User: A tryptophan sits in a loop at the site I am studying on a DUF3783 domain-containing protein from Eubacteriales.

Target: MKETILLFHIPDKEKLLKIEMALFPLHVRLKHVKEEEYHQPLGVLAGIKDAVPAEGTYTGSALPDTMVVFAFFDDNRLNQALAALKKSGAGPLPYKAVLTPTNQFWTAHECFTELKREHEAMTP

Starting nanobody: EVQLVESGGGLVQPGRSLTLSCAASGFTVSTASMGWYRQAPGKQRELVAAIVRERINYADSVKGRFTISRDNAKNSIYLQMNSLRPEDTALYYCAREYTRIGVGDKIVWGQGTQVTVSS

Modelled complex:
Amino acid sequence: MKETILLFHIPDKEKLLKIEMALFPLHVRLKHVKEEEYHQPLGVLAGIKDAVPAEGTYTGSALPDTMVVFAFFDDNRLNQALAALKKSGAGPLPYKAVLTPTNQFWTAHECFTELKREHEAMTP
Amino acid sequence: EVQLVESGGGLVQPGRSLTLSCAASGFTVSTASMGWYRQAPGKQRELVAAIVRERINYADSVKGRFTISRDNAKNSIYLQMNSLRPEDTALYYCAREYTRIGVGDKIVWGQGTQVTVSS
């Protein structure tokens, strides 16, 4: 599978450009997920074969913050992408996830909620 | 420390049933992202079933035959496997998954329990 990065909720065009420029040399697929797709499983958005798309269009709220999901990376490639983002000048990106066999079934909001919960569970 | 201990595997004939158990320690299963994975010889490890809070998902190959469940009082998850087929033969792993980057290991695995479906 082609290494893919899903980008959610980046309204600041300067921030988005910095992220894109940092990731360009890695030759990964960037997908800018539109709010109309927030009901879709992450696996559908990432392009997993045989993933079943949800019907309709999303009509709920925007995500509370930027979220980035990394799909089909091995550890070395993931570390390269994270290092590139750190050097990008785009600022902090606190909500980053890897696509997993379990969360491929989650929507954007479900994933974001679990990212916040995992952070809180690991911090006193 | 986080530990996962699977049990309940064995040799069974096609069409029969088994129940796998996974006892967890070092964390509370009720709020964790948990799953069952399996690995057949020469194949990649694949998700079988997952549970987090009220959300349950199954691989298409086991839908309608396998049921994941959670017992919060025993801090355990289970996999009820019905109508077993030879292609279900695999080493079955209990797993706790972390979605967030920077938490260390993304998945904590048990040691596995063997299920063999053969005549």
């Amino acid at each position: 599978m082609k290494e893919t990065i899903l980008l959610f909720h980046i309204p600041d065009k300067e921030k988005l450009l910095k992220i894109e420029m940092a990731l360009f040399p890695l030759h990964v697929r960037l997908k800018h997920v539109k709010e109309e797709e927030y009901h879709q499983p992450l696996g559908v958005l990432a392009g997993i074969k045989d993933a079943v798309p949800a019907e309709g269009t999303y009509t709920g709220s925007a995500l509370p913050d930027t979220m980035v999901v990394f799909a089909f990376f091995d550890d070395n490639r993931l570390n390269q992408a994270l290092a590139a983002l750190k050097k990008s000048g785009a600022g902090p990106l606190p909500y980053k996830a890897v696509l997993t066999p379990t969360n491929q079934f989650w929507t954007a909001h479900e994933c974001f909620t679990e990212l916040k919960r995992e952070h809180e569970a690991m911090t006193p | 420390e986080v530990q996962l201990v699977e049990s309940g595997g064995g040799l069974v004939q096609p069409g029969r049933s088994l129940t796998l158990s996974c006892a967890a320690s070092g964390f509370t299963v009720s709020t964790a992202s948990m799953g069952w994975y399996r690995q057949a010889p020469g194949k990649q490890r694949e998700l079988v079933a997952a549970i987090v809070r009220e959300r349950i998902n199954y691989a298409d190959s086991v839908k309608g035959r396998f049921t994941i469940s959670r017992d919060n009082a025993k801090n355990s998850i289970y996999l009820q496997m019905n109508s077993l087929r030879p292609e279900d033969t695999a080493l079955y792993y209990c797993a706790r998954e972390y979605t967030r980057i920077g938490v260390g290991d993304k998945i904590v695995w048990g040691q596995g329990t063997q299920v063999t479906v053969s005549s």

How do the two meet?

Expert: All structures and binding outcomes here are computed, and none comes from an assay. Numbering runs sequentially along each chain, not by an antibody scheme. The binder's CDR2 covers that tryptophan, target Trp106, while CDR3 pairs with the target strand at Lys96 and Val98 and reaches the helix bearing Glu118. The start is our first lead.

User: V52S with E97I would impair recognition of the target. True?

Expert: True, predicted recognition is severely impaired. In the current lead, binder Val52 rests against target Trp106, and Glu97 in CDR3 hydrogen-bonds to target Thr100 and Thr102. Serine offers less nonpolar surface, and isoleucine cannot make those bonds. No reliable binding pose emerges, and either replacement could be responsible.

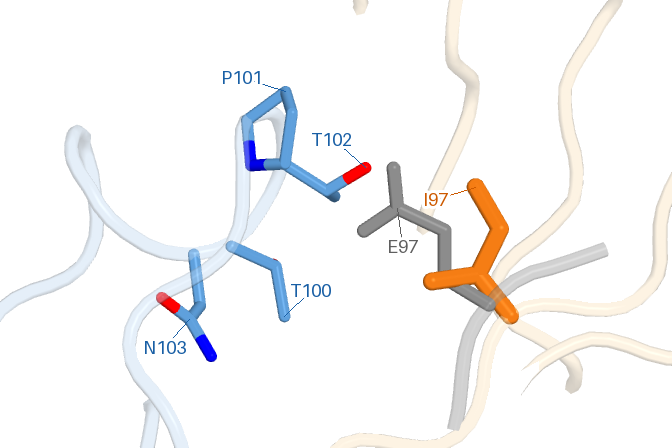
E97I beside target Thr100, Pro101, Thr102 and Asn103, with the old side chain gray, the new one orange and target residues blue. Each close-up shows one of several predicted models, with close polar atoms joined by dashes; some don't hold up in repeat predictions, and the text doesn't count them.

User: Would Y58V likely compromise the binder's hold?

Expert: Unlikely; the predicted hold stays about the same, and the lead is unchanged. Neither residue at this CDR2 position touches the target steadily. Binder Arg55 loses its salt bridge to target Glu114 at no evident cost.

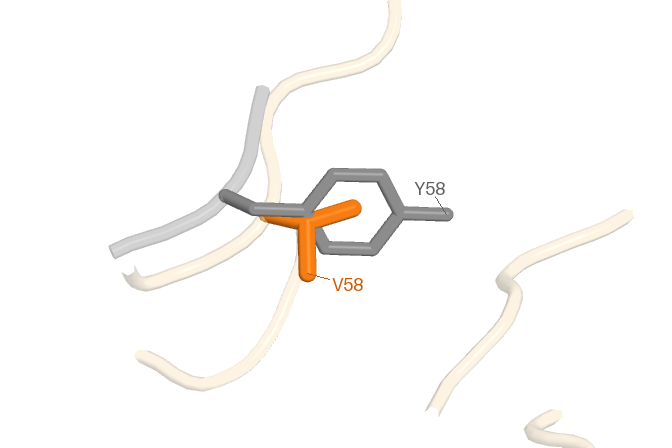
Y58V, with no target residue near enough to draw.

User: Could R100K cost the binder some grip?

Expert: No, the modelled grip tightens, and this variant becomes the current lead. Like arginine, Lys100 in CDR3 lies against target Leu115, Glu118 and His119. It gives up a hydrogen bond to His119 but adds one to the backbone of target Pro94 and reaches Met122. The slimmer side chain may fit this space better.

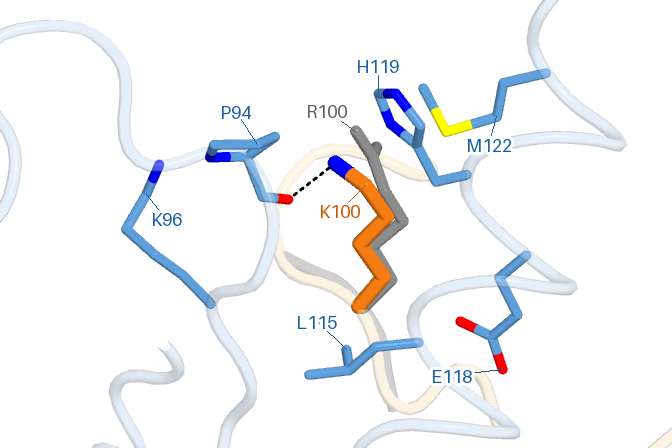
R100K among target Pro94, Leu115, Glu118, His119 and Met122.

User: Does T99N with K100R compromise recognition?

Expert: Yes, predicted recognition is compromised. In CDR3, Asn99 trades threonine's packing against target Leu115 for hydrogen bonds to Asn103 and Glu118. Binder Arg100 keeps the bond to target Pro94 but loses Met122. Undoing the previous gain could explain the decline, so the asparagine's own effect is unclear.

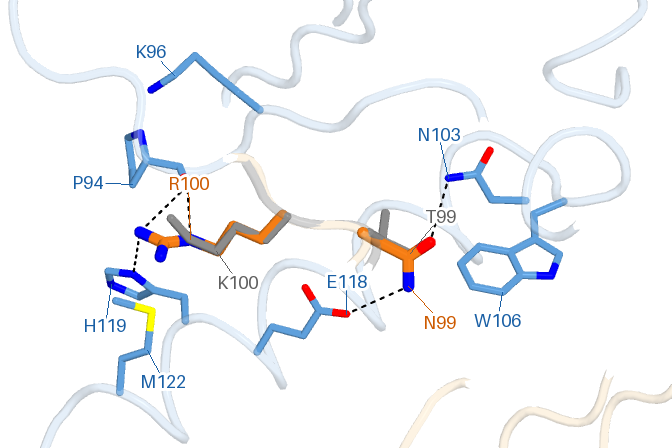
T99N and K100R near target Pro94, Asn103, Trp106, Glu118 and Met122.

User: With E97V, does the binder become less sticky toward the target?

Expert: Yes, far less sticky by prediction, with no dependable pose. Valine cannot reproduce the glutamate's hydrogen bonds to target Thr100 and Thr102. Because this replacement comes alone, it suggests that the carboxylate anchors the binder on these polar residues.

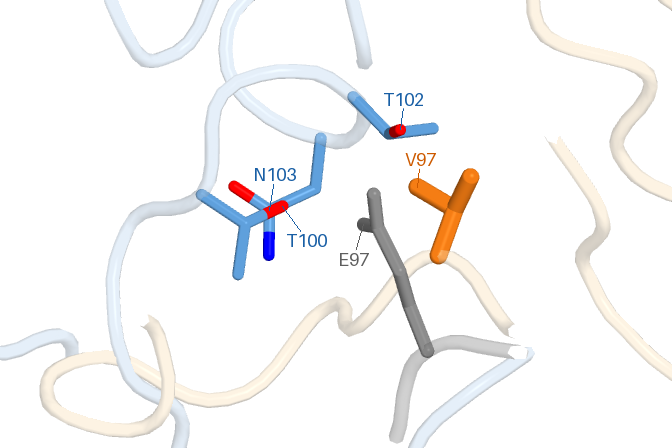
E97V laid onto the earlier design's pose, beside target Thr100, Thr102 and Asn103.

User: Would N57I be considered affinity-maturing?

Expert: No, it erodes predicted affinity. Both asparagine and isoleucine at this CDR2 position lean on target Phe105, so the contacts do not explain the loss.

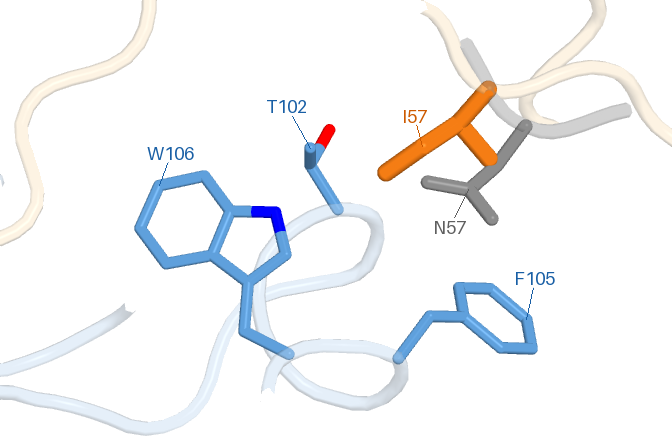
N57I near target Thr102, Phe105 and Trp106.

User: V52A with E97L would impair recognition. True?

Expert: True, computed recognition falls sharply, and the binder cannot be placed reliably. Alanine shortens the side chain that meets target Trp106, while leucine removes the hydrogen-bond partner of target Thr100 and Thr102. Judging by E97V, losing the glutamate may be enough.

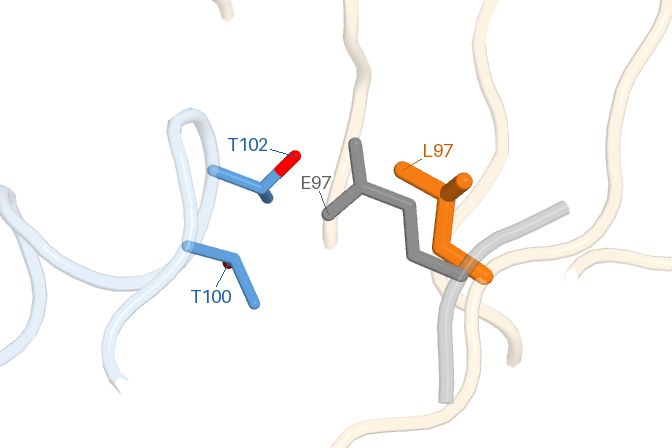
E97L beside target Thr100 and Thr102.

User: Would V103D likely compromise the hold?

Expert: Yes, a weaker hold is expected. Val103 in CDR3 touches target Met122, whereas aspartate finds no steady partner, and binder Ile101 also loses target Leu78. A charged group is probably a poor match for the greasy methionine.

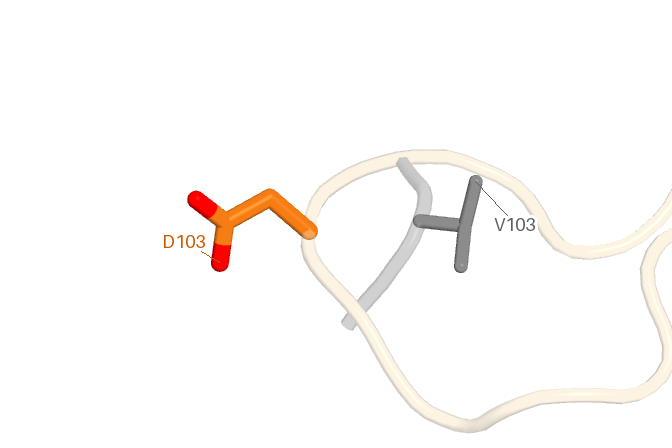
V103D, with the old binder laid onto the new pose and no target residue near enough to draw.

User: Could K100V cost some grip?

Expert: Yes, the predicted grip loosens greatly. Valine still meets target Leu115 and Glu118 but loses His119, Met122 and the bond to Pro94. Nearby, binder Thr99 gains target Ala97, and binder Ile101 loses target Leu78. The position seems to need lysine's reach and its hydrogen-bonding tip.

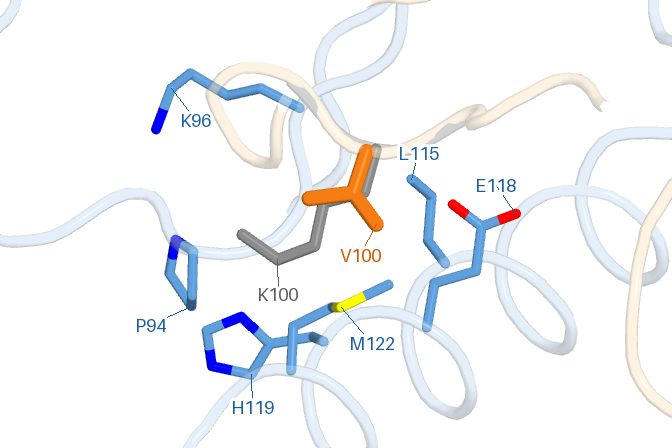
K100V among target Pro94, Leu115, Glu118, His119 and Met122.

User: Does R55N with K106Y compromise recognition?

Expert: Yes, modelled recognition suffers. Arg55 in CDR2 lies against target Glu110, which asparagine only grazes. In CDR3, Tyr106 retains contact with target Val98 but forfeits lysine's salt bridge to Asp75. Binder Arg53 also stops packing against target Arg117. Both replacements remove positive charge near acidic residues, a plausible cost that cannot be divided between them.

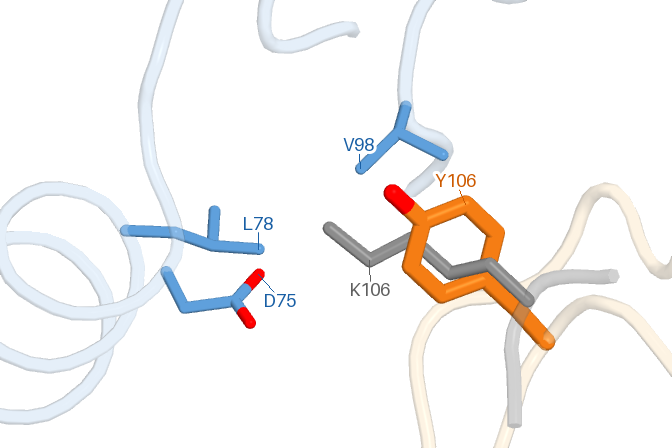
K106Y near target Asp75, Leu78 and Val98.

User: With I101V and G104R, does the binder become less sticky?

Expert: No, it is predicted to become stickier, and both CDR3 replacements enter the current lead. Val101 stays in the largely hydrophobic patch of target Phe70, Leu82, Lys96 and Ala97, keeping the backbone bond to Lys96, though it loses Leu78 and Val98. Binder Thr99 gains target Ala97. Position 104 has no steady contact before or after, so the source of the gain is unresolved.

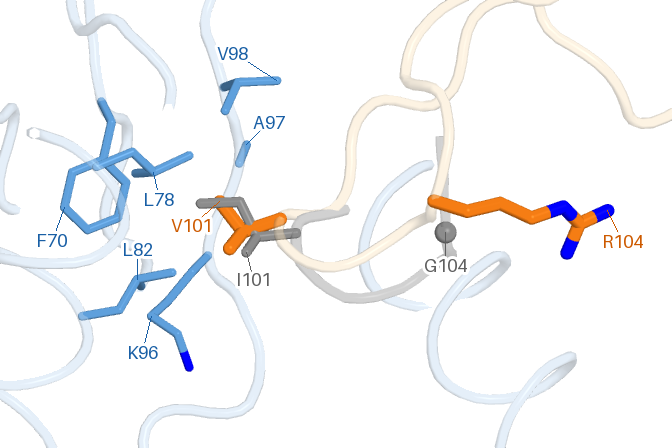
I101V and G104R, with target Phe70, Leu78, Leu82, Lys96, Ala97 and Val98.

User: Would E97L with Y98F count as affinity-maturing?

Expert: No, computed affinity erodes badly, and no trustworthy pose remains. Binder Tyr98 only brushes target Val98, Thr100 and Glu118, so the likelier cause is again the loss of the glutamate's bonds to the two target threonines.

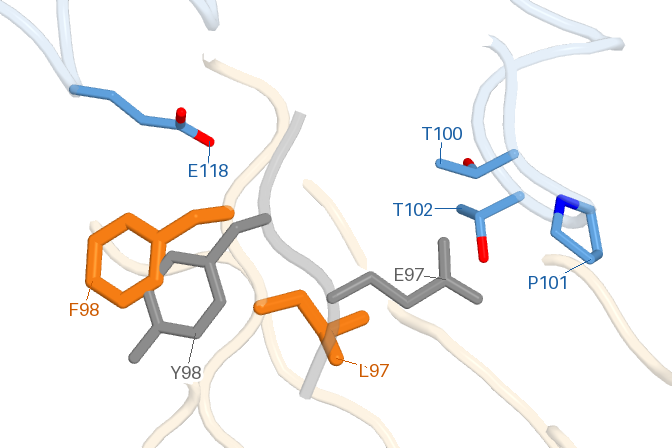
E97L and Y98F near target Thr100, Pro101, Thr102 and Glu118.

User: K100Q with V101Q would impair recognition. True?

Expert: True, predicted recognition drops steeply. Binder Gln100 keeps target Leu115 and Glu118 but loses Pro94, His119 and Met122, as valine does there. Binder Gln101 retains the backbone bond to target Lys96 and gains Val98, but loses Phe70 and Ala97. A polar amide probably suits this patch poorly, though either replacement could drive the loss.

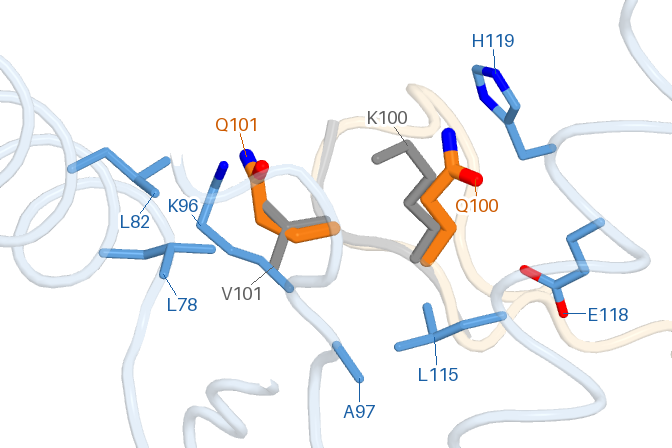
K100Q and V101Q near target Leu82, Lys96, Ala97, Leu115, Glu118 and His119.

User: Would T31V with A50E likely compromise the hold?

Expert: Yes, the modelled hold is far weaker, leaving no convincing pose. Thr31 in CDR1 hardly reaches target Arg117, but Ala50 in CDR2 sits directly against target Thr102. A larger, charged side chain may crowd that spot, although neither replacement appears alone.

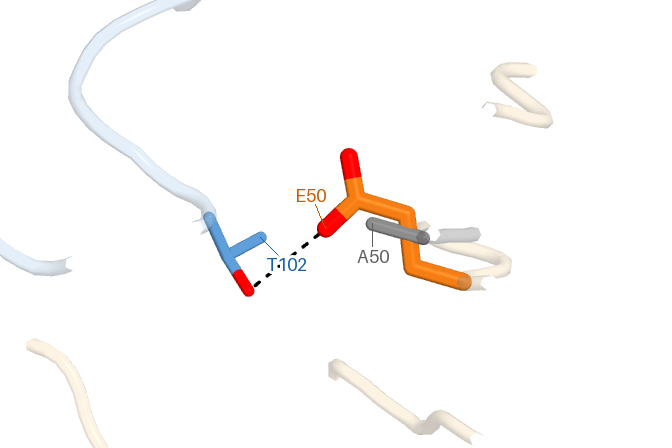
A50E beside target Thr102.

User: Could Y98F cost some grip?

Expert: No, the predicted grip stays much as before, and the current lead keeps tyrosine. Phenylalanine turns glancing contacts into packing against target Glu118 and Met122, without evident benefit. The hydroxyl seems dispensable, which points to E97L as the trouble in the earlier pair.

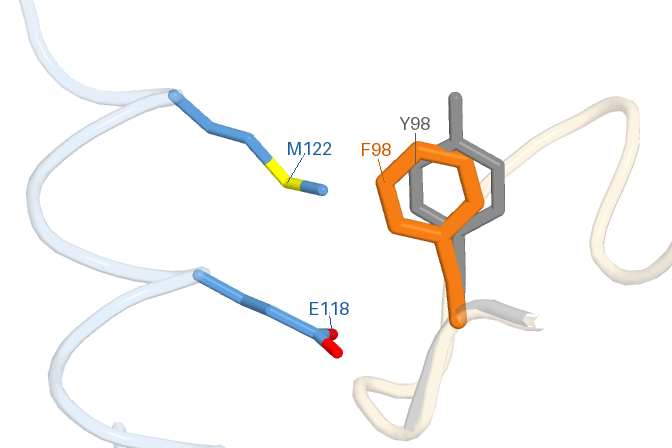
Y98F beside target Glu118 and Met122.

User: Does G102E compromise recognition?

Expert: No, computed recognition improves, making this the current lead. Glycine at this CDR3 position has no steady contact, whereas glutamate forms a salt bridge with target Lys96, the probable source of the gain. Among other shifts, binder Val101 picks up target Val98, while binder Val103 loses target Met122.

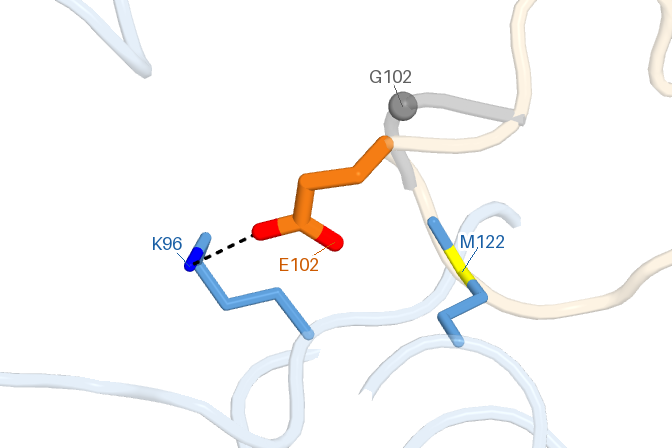
G102E near target Lys96 and Met122.

User: With A50Y and E97T, does the binder become less sticky?

Expert: Yes, it is expected to be much less sticky. Binder Tyr50 keeps alanine's contact with target Thr102 and adds packing and a hydrogen bond to Trp106. However, binder Ser33 and Val52 lose that tryptophan, and binder Tyr37 loses target Pro101, which suggests crowding. Binder Thr97, though polar, bonds to neither target threonine, perhaps because it is too short. Both replacements may contribute.

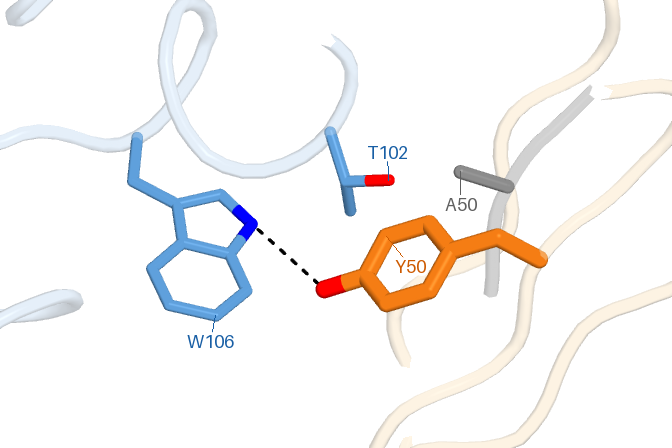
A50Y beside target Thr102 and Trp106.

User: Would S33I with T99N be considered affinity-maturing?

Expert: Yes, predicted affinity matures, and both replacements join the current lead. Ile33 in CDR1 meets target Trp106 as serine does, but offers more nonpolar surface. Binder Asn99 keeps the backbone bond to target Val98 and exchanges packing against Ala97, Trp106 and Leu115 for side-chain hydrogen bonds to Asn103 and Glu118. Binder Asn57 also gains a hydrogen bond to target Trp106. T99N appears in a losing pair too, so neither replacement can take sole credit.

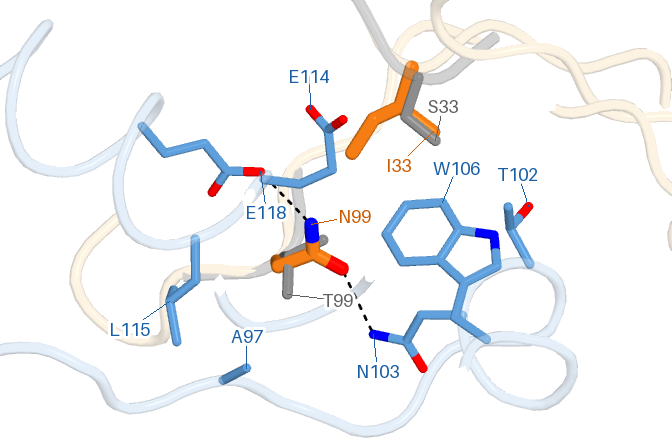
T99N and S33I near target Ala97, Asn103, Trp106, Leu115 and Glu118.

User: Which design is best overall?

Expert: That last variant, which is predicted to bind far better than the start. It carries S33I, T99N, R100K, I101V, G102E and G104R.

Final nanobody: EVQLVESGGGLVQPGRSLTLSCAASGFTVSTAIMGWYRQAPGKQRELVAAIVRERINYADSVKGRFTISRDNAKNSIYLQMNSLRPEDTALYYCAREYNKVEVRDKIVWGQGTQVTVSS

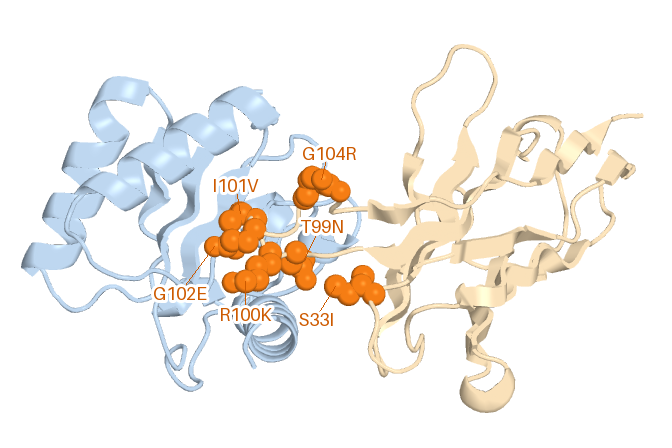
The whole final complex, with the target pale blue, the binder pale orange and side chains that differ from the start as orange spheres.

User: What does this target want from a binder?

Expert: The predictions favor a CDR3 paired with the target strand and anchored by Glu97 at target Thr102. They prefer lysine at binder position 100, reaching target Pro94 and Met122, a compact hydrophobic residue at 101 against target Phe70 and Leu82, and glutamate at 102 opposite target Lys96. Binder Ile33 and Asn99 are favored together, with Ile33 and Val52 covering target Trp106 and a small Ala50 beside target Thr102.

They argue against replacing binder Glu97 with a hydrophobic or short residue, putting a shorter, uncharged side chain at 100, or placing isoleucine at 57 or aspartate at 103. On the weaker evidence of paired replacements, they also disfavor bulk at 50, a polar residue at 101 and losing the positive charges at 55 and 106.